# Engineering a nanobody against the Rho RNA-binding domain

The target is the RNA-binding domain of transcription termination factor Rho from Borreliella burgdorferi.

Target sequence: DVLFTGVLDVLSDGYGFLRTASNSYLSGGNDVYVSPSQIRLFNLRTGDILYGQIRSPRDGERFFAMVKIKSINDQD

Starting nanobody, numbered sequentially along the chain: QWQLVESGGGLVQAGGSLRLSCTASGFTNPILMMGWYRQTAGNEREWVAFIDFIDDTDYADSVKGRFTISRDNAKNTVYLQMNSLKPEDTAVYYCAALVLLGGSLSDTERYWGQGTPVTVSS

Folding the sequences together gives this model.
Amino acid sequence: DVLFTGVLDVLSDGYGFLRTASNSYLSGGNDVYVSPSQIRLFNLRTGDILYGQIRSPRDGERFFAMVKIKSINDQD
Amino acid sequence: QWQLVESGGGLVQAGGSLRLSCTASGFTNPILMMGWYRQTAGNEREWVAFIDFIDDTDYADSVKGRFTISRDNAKNTVYLQMNSLKPEDTAVYYCAALVLLGGSLSDTERYWGQGTPVTVSS
Repeated sequence: DVLFTGVLDVLSDGYGFLRTASNSYLSGGNDVYVSPSQIRLFNLRTGDILYGQIRSPRDGERFFAMVKIKSINDQD
Repeated sequence: QWQLVESGGGLVQAGGSLRLSCTASGFTNPILMMGWYRQTAGNEREWVAFIDFIDDTDYADSVKGRFTISRDNAKNTVYLQMNSLKPEDTAVYYCAALVLLGGSLSDTERYWGQGTPVTVSS
């Protein structure tokens, strides 16, 4: 697993993704998926800065996924 | 072309169980998540449950503890096991698939099945 920091964008379907501060690509190569259950559990919102562990895409997947949130906006 | 085919609906007595199935086919783009919605006459569709591509799941409060969503990737099928059914669960249940249209996680579209009616009698 890899540590990552990004800014959360929550979508209307309830899931989200993280972007780095310097990355605005539409390609999705650097997007990190954030599951709806994590968003709901931690009451996450668009603009929150998430730090935590991510995992690389498995076979058939295209995106990294947040597996463990370690801090939100520099708080535990 | 693409299809979402629901099955498993029907008539059941309160306290009973049903298992809904939804099989997806013909999608050329990846499915990010699948889920179930339900609708009664004169109302908007109500979200019930989802399962996403990393097997994370969640449920509406009204069904939590009674309904379980699962996925069989070999058959490209999602299931909704509905236990302890109540008359209030009576609705048309719709399968939905959220499909990635491009390389960005923000570029998605939601597709609907035809619906499968569920009636729970008291």

All structures and binding effects described here come from computational prediction rather than measurement.

## The target's aromatic face and its edges

The first variant, Leu32→Phe + Thr57→Glu, leaves computed binding about level with the starting nanobody, which remains the baseline. In CDR1, phenylalanine lies against target Tyr15 and Tyr33, as leucine does. In CDR2, either residue at position 57 only grazes target Ser37.

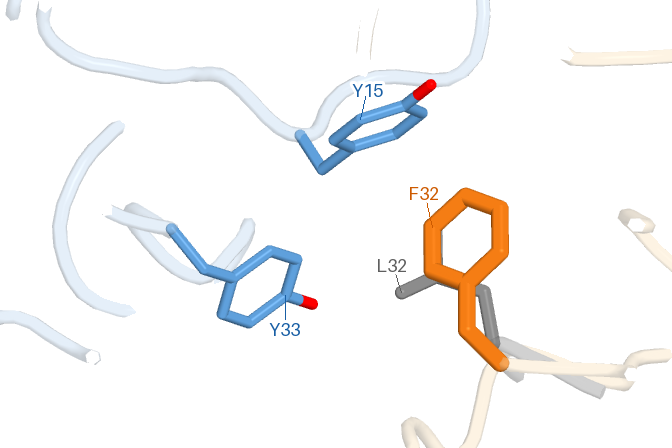
Leu32→Phe beside target Tyr15 and Tyr33, with the old side chain gray, the new one orange and target residues blue. Each close-up shows one of several predicted models, with close polar atoms joined by dashes; the text goes by what most predictions agree on, which may be fewer bonds.

With Leu32→Tyr + Leu98→Tyr, computed binding goes down sharply. Both leucines originally touch target Tyr15, and Leu98 in CDR3 also meets target Asp13. The variant yields no reliable model of the complex, so crowding by the larger, more polar rings is only a guess.

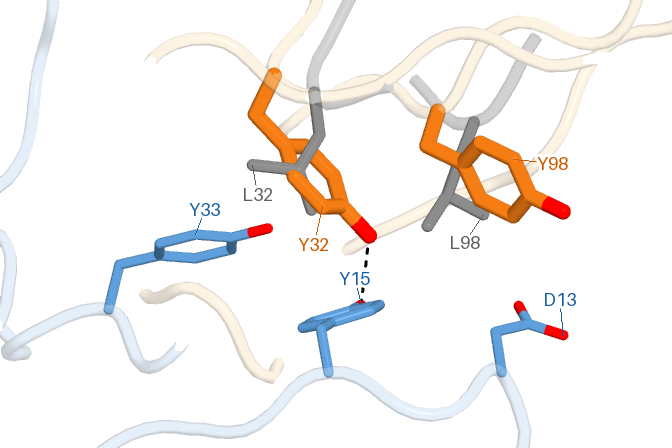
Leu32→Tyr + Leu98→Tyr near target Asp13, Tyr15 and Tyr33.

Leu32→Phe alone makes little difference to computed binding. The ring keeps leucine's partners, target Tyr15 and Tyr33, while binder Met33 and Leu105 add packing against those tyrosines. Extra contact need not bring extra predicted affinity.

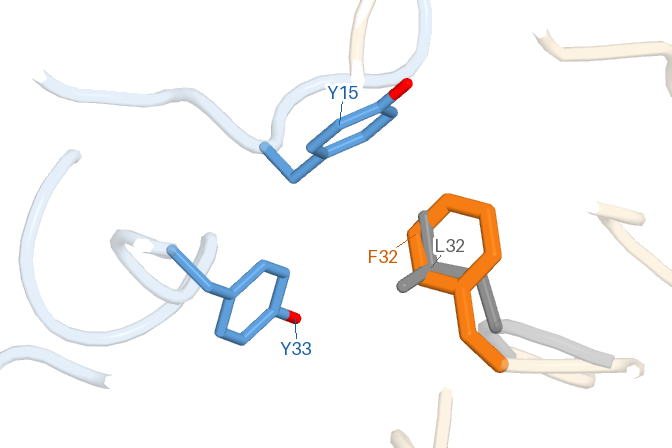
Leu32→Phe with target Tyr15 and Tyr33.

Computed binding holds steady for Asp56→Leu + Thr108→Phe. Position 56 in CDR2 gives up hydrogen bonds to target Ser35 and Ser37 and rests against Ser35 and Gln38. In CDR3, Phe108 turns a glancing approach to target Asp13 and Tyr15 into packing. Gains and losses may cancel.

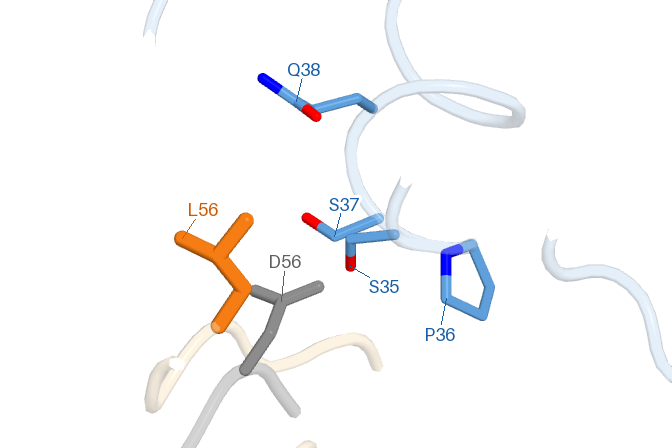
Asp56→Leu beside target Ser35, Pro36, Ser37 and Gln38.

Leu98→Trp also leaves computed binding essentially unchanged. The indole donates a hydrogen bond to target Asp13, which leucine cannot do, but the contact with target Tyr15 disappears. The exchange appears roughly even.

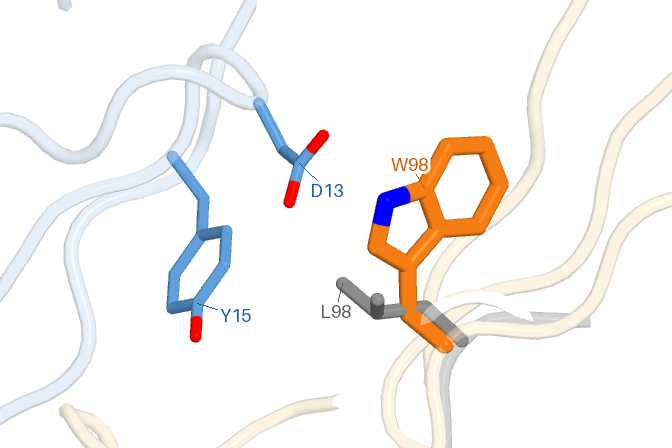
Leu98→Trp with target Asp13 and Tyr15.

Leu32→Phe + Asp52→Tyr sends computed binding far down. Asp52 in CDR2 originally hydrogen-bonds to target Tyr33, but the variant cannot be placed on the target with confidence. Since Phe32 alone is tolerated, suspicion falls on replacing the short carboxylate with a bulky ring, either in itself or in this combination.

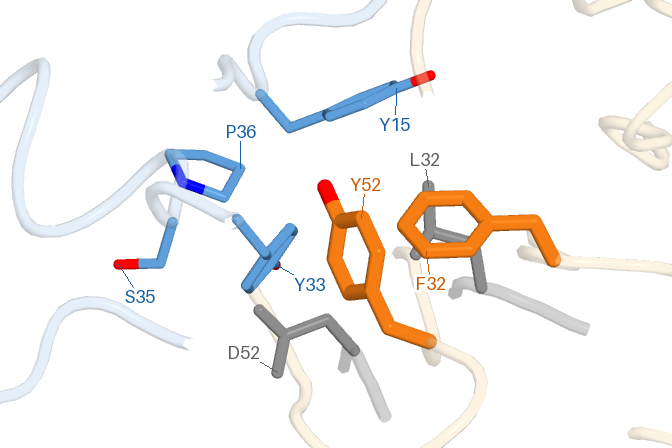
Leu32→Phe + Asp52→Tyr near target Tyr15, Tyr33, Ser35 and Pro36.

## CDR3 and the rim of the site

Computed binding scarcely moves with Leu105→Met. This CDR3 side chain nestles among target Phe17, Asp31, Tyr33 and Phe63. Flexible, nonpolar methionine fits the same largely aromatic pocket, keeping the backbone hydrogen bond to target Tyr15 while losing the one to Asp31.

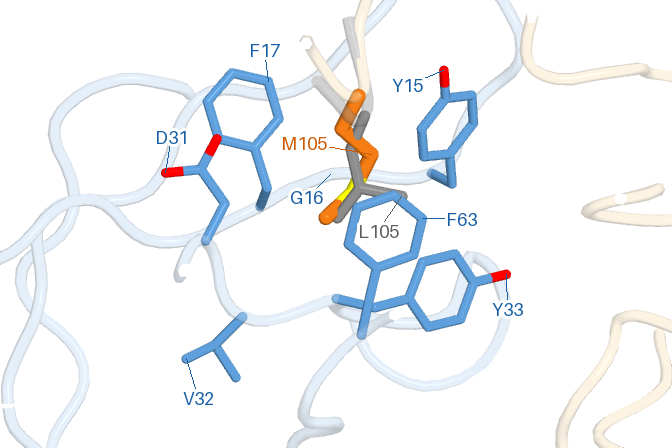
Leu105→Met among target Tyr15, Phe17, Asp31, Tyr33 and Phe63.

For Asp58→Val + Gly103→Pro, computed binding goes down slightly. In CDR2, valine touches target Pro36 and Arg40 but cannot replace aspartate's salt bridge to Arg40. Proline in CDR3 only brushes the target, and neighboring binder Gly102 loses its backbone hydrogen bond to target Arg62.

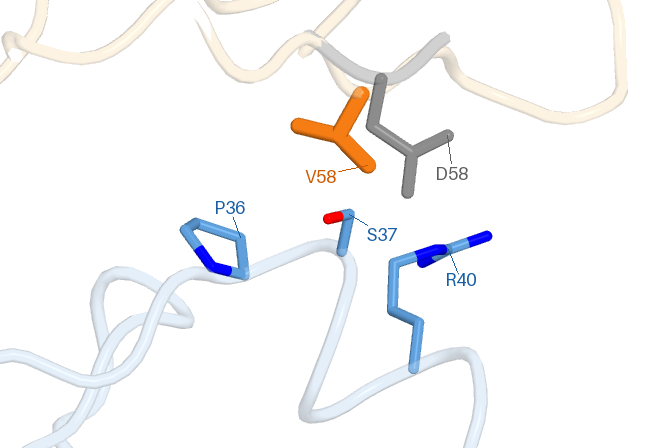
Asp58→Val beside target Pro36, Ser37 and Arg40.

Asn29→Leu + Gly103→Arg has no clear effect on computed binding. Position 29 in CDR1 makes no lasting contact in either form. Arg103 finds a hydrogen bond to target Ser27, perhaps offset by the loss of the bond between binder Gly102 and target Arg62.

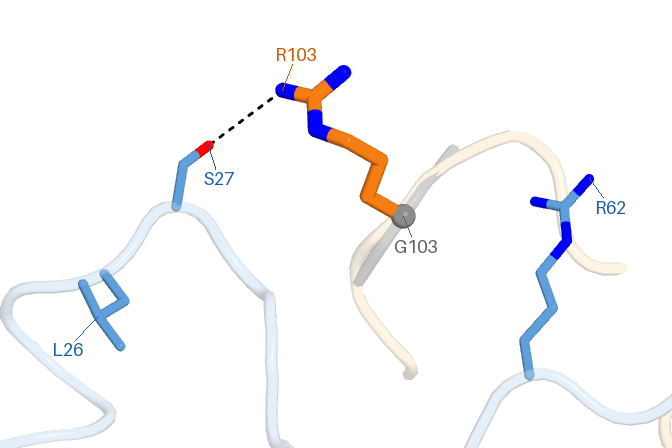
Gly103→Arg near target Leu26, Ser27 and Arg62.

With Gly103→Pro alone, computed binding stays near the baseline. Proline skims the surface, and binder Gly102 again loses its bond to target Arg62. The earlier dip therefore probably stems from Asp58→Val and the missing salt bridge.

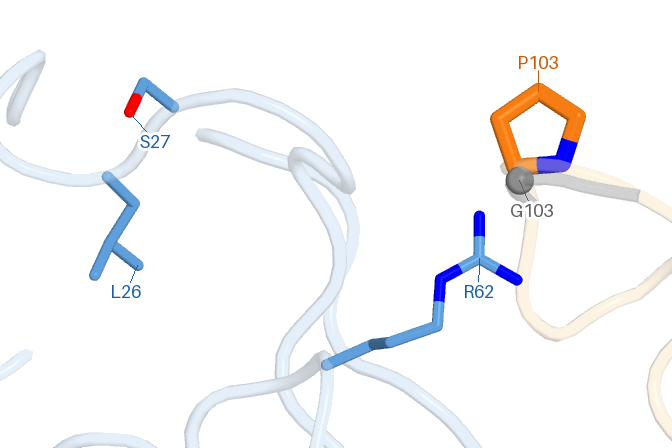
Gly103→Pro near target Leu26, Ser27 and Arg62.

Ser106→Phe + Thr108→Ile, both in CDR3, is neutral for computed binding. Phe106 keeps serine's contacts with target Leu11 and Phe17 and reaches Ser27, while position 108 still hardly meets target Asp13 and Tyr15. Added hydrophobic surface seems to earn little here.

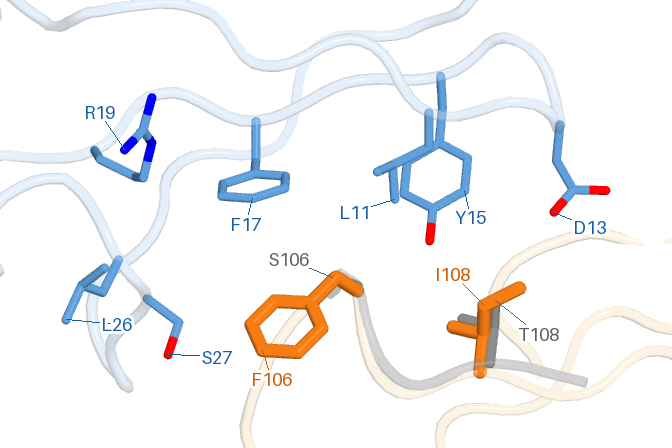
Ser106→Phe + Thr108→Ile with target Leu11, Asp13, Tyr15, Phe17 and Ser27.

## Around target Tyr33

Computed binding goes down with Pro30→Gln + Asp52→Phe. In CDR1, glutamine loosens proline's contact with target Arg62. Phe52 lies against target Tyr15 and Pro36 and forfeits the hydrogen bond to Tyr33. Neither mutation is isolated, but both variants with a ring at position 52 fare poorly, suggesting that the small hydrogen-bond acceptor matters.

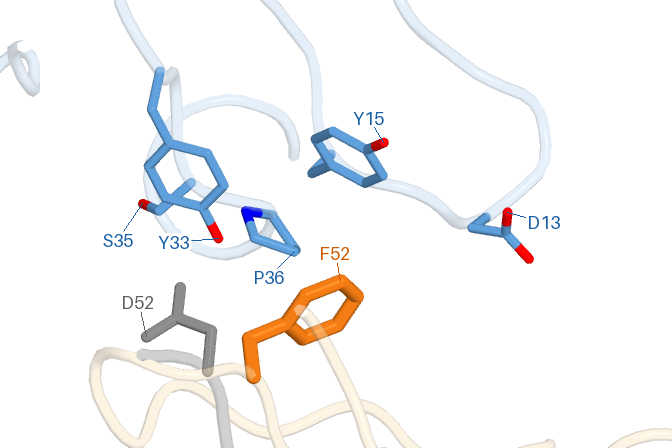
Asp52→Phe near target Tyr15, Tyr33, Ser35 and Pro36.

Leu32→Trp drives computed binding steeply down. Tryptophan still meets target Tyr15 and Tyr33, and nothing is lost elsewhere, so the contacts do not explain the drop. A space that accepts leucine or phenylalanine may hold an indole only with strain.

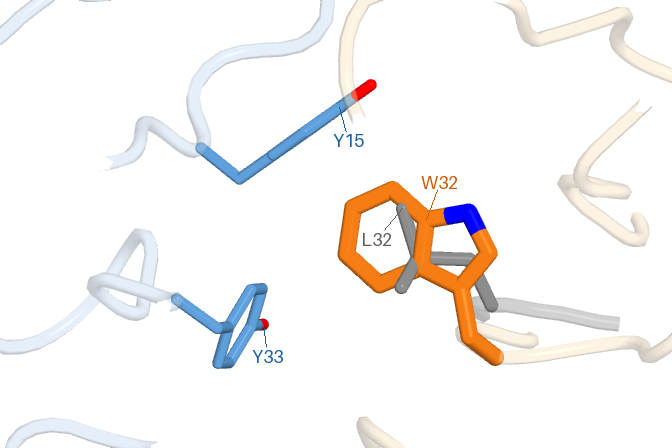
Leu32→Trp with target Tyr15 and Tyr33.

With Leu100→Gln + Leu105→Ile in CDR3, computed binding goes up slightly, and this variant becomes the baseline. Gln100 retains contact with target Phe63 and extends to Arg62, a plausible neighbor for a polar amide. Ile105 fills leucine's pocket, keeping the backbone bond to target Tyr15 but not to Asp31. Binder Asp52 also gains a hydrogen bond to target Ser35. Either mutation could be responsible.

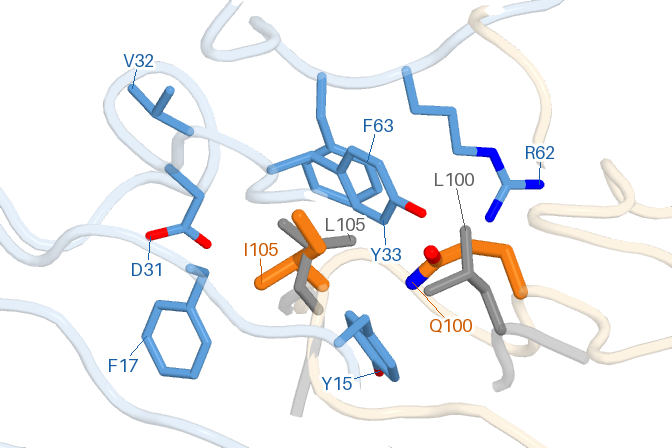
Leu100→Gln + Leu105→Ile among target Tyr15, Phe17, Asp31, Tyr33, Arg62 and Phe63.

## CDR2 and the target's Ser35–Gln38 segment

On the new baseline, Leu32→Phe + Asp56→Tyr brings computed binding down. Phe32 adds target Tyr33 and Phe63 to leucine's contact with Tyr15. Tyr56 trades hydrogen bonds with target Ser35 and Ser37 for bonds to Gln38 and the Val67 backbone. These contacts offer no clear reason for the decline.

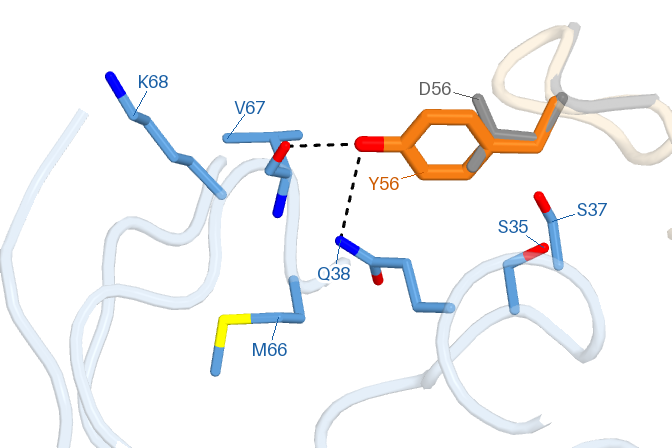
Asp56→Tyr beside target Ser35, Ser37, Gln38 and Val67.

Thr57→Glu by itself leaves computed binding about where it is, and the baseline stands. Like threonine, glutamate makes only passing contact with target Ser37, and its charge finds no evident partner.

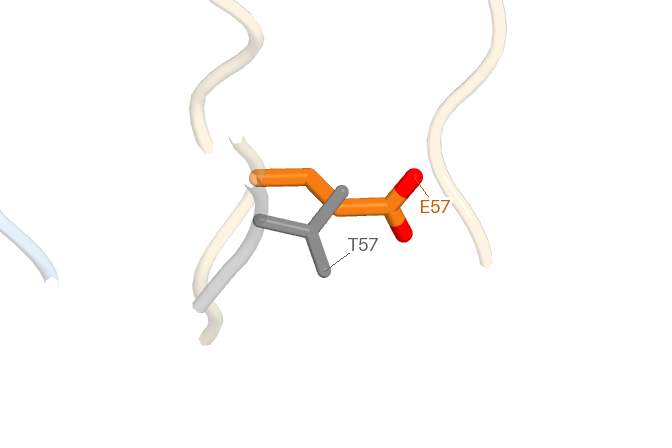
Thr57→Glu, with no target residue near enough to be drawn.

Asp56→Tyr + Thr57→Glu nudges computed binding up, and both mutations are carried forward. In place of aspartate's bonds to the serines, the longer tyrosine lies along target Ser35, Ser37 and Gln38 and hydrogen-bonds to the Val67 backbone. Glu57 bonds to target Ser37 through its own backbone. Tyr56 thus accompanies a loss with Phe32 and a gain with Glu57, a reason to judge mutations in context.

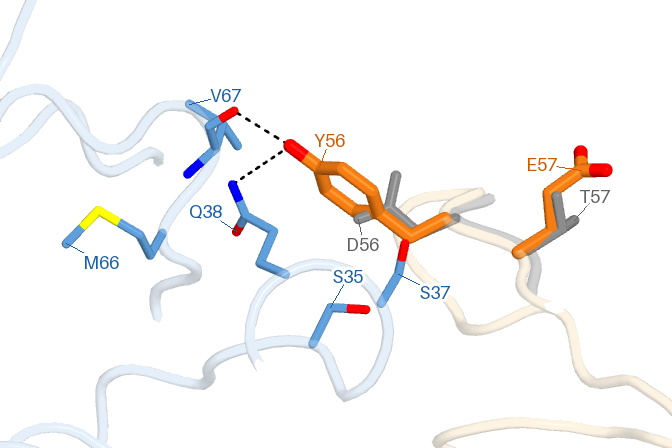
Asp56→Tyr + Thr57→Glu with target Ser35, Ser37, Gln38 and Val67.

## The target's Gly60–Phe63 loop and adjoining pocket

Computed binding goes up a little with Pro30→Glu, which joins the baseline. Where proline rests against target Arg62, glutamate hydrogen-bonds to that residue's backbone and lies against target Glu61. Binder Gln100 and Gly103 also gain hydrogen bonds to Arg62, while binder Asn29 loses its own. No salt bridge appears, so the benefit probably comes from this rearranged network.

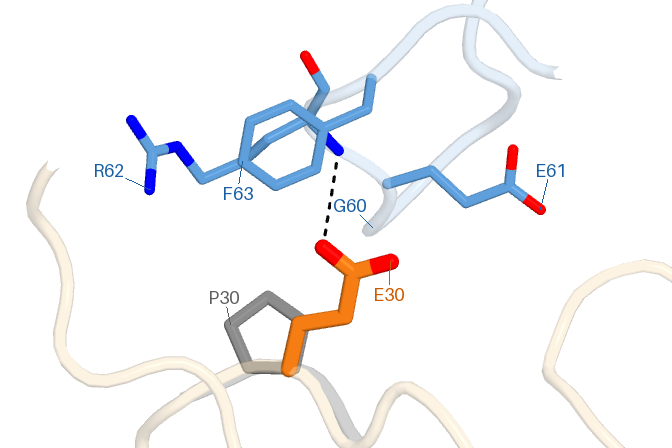
Pro30→Glu beside target Gly60, Glu61, Arg62 and Phe63.

Glu30→Tyr + Ile105→Tyr takes computed binding a long way down and is not kept. Tyr30 touches target Glu61 and Arg62, but the hydrogen bonds to Arg62 from binder positions 30, 100 and 103 vanish. Tyr105 leaves target Tyr33 and Phe63 and bonds to Asp9 and Arg19, as though too large for the pocket. Either disruption could account for the loss.

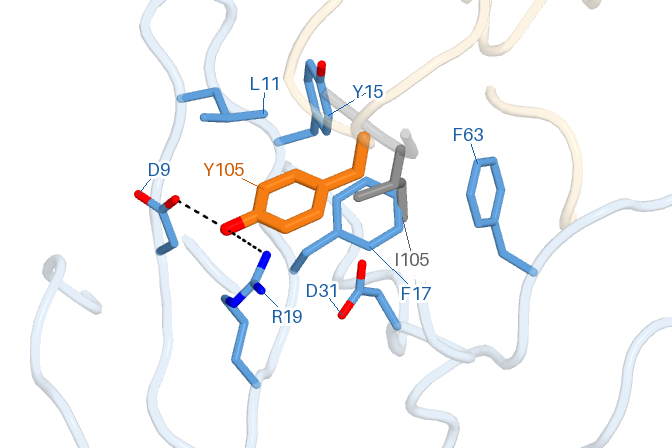
Ile105→Tyr among target Asp9, Leu11, Phe17, Arg19, Asp31 and Phe63.

## The interface as a whole

The best design carries Pro30→Glu + Asp56→Tyr + Thr57→Glu + Leu100→Gln + Leu105→Ile. Each accepted step is slight, yet together they take computed binding far above the start, with a confidently predicted interface.

Final sequence: QWQLVESGGGLVQAGGSLRLSCTASGFTNEILMMGWYRQTAGNEREWVAFIDFIDYEDYADSVKGRFTISRDNAKNTVYLQMNSLKPEDTAVYYCAALVQLGGSISDTERYWGQGTPVTVSS

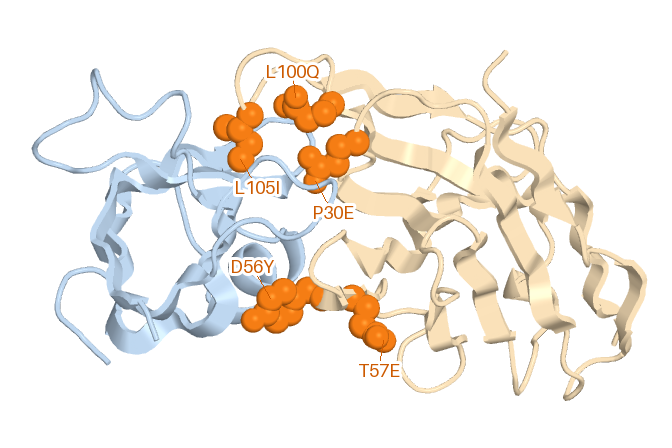
The final complex, with the target pale blue, the binder pale orange and side chains that differ from the start as orange spheres.

Against the target's aromatic face of Tyr15, Phe17, Tyr33 and Phe63, the predictions favor moderately sized nonpolar side chains: leucine at binder positions 32 and 98, and isoleucine, leucine or methionine at 105. Binder Met33, Phe53 and Ile54 also cover this face, though they are never varied.

Around that core, they favor well-placed polar groups: Asp52 bonding to target Tyr33 and Ser35, Asp58 pairing with target Arg40, and Glu30 and Gln100 engaging target Arg62. Tyr56, reaching the backbone of target Val67, is favored in company with Glu57.

The clearest thing to avoid is tryptophan at binder position 32. Paired mutations also argue, less directly, against rings at 52, loss of the acid at 58, Phe32 with Tyr56, and tyrosines at both 32 and 98 or both 30 and 105. Hydrophobic bulk added at the rim brings no predicted gain.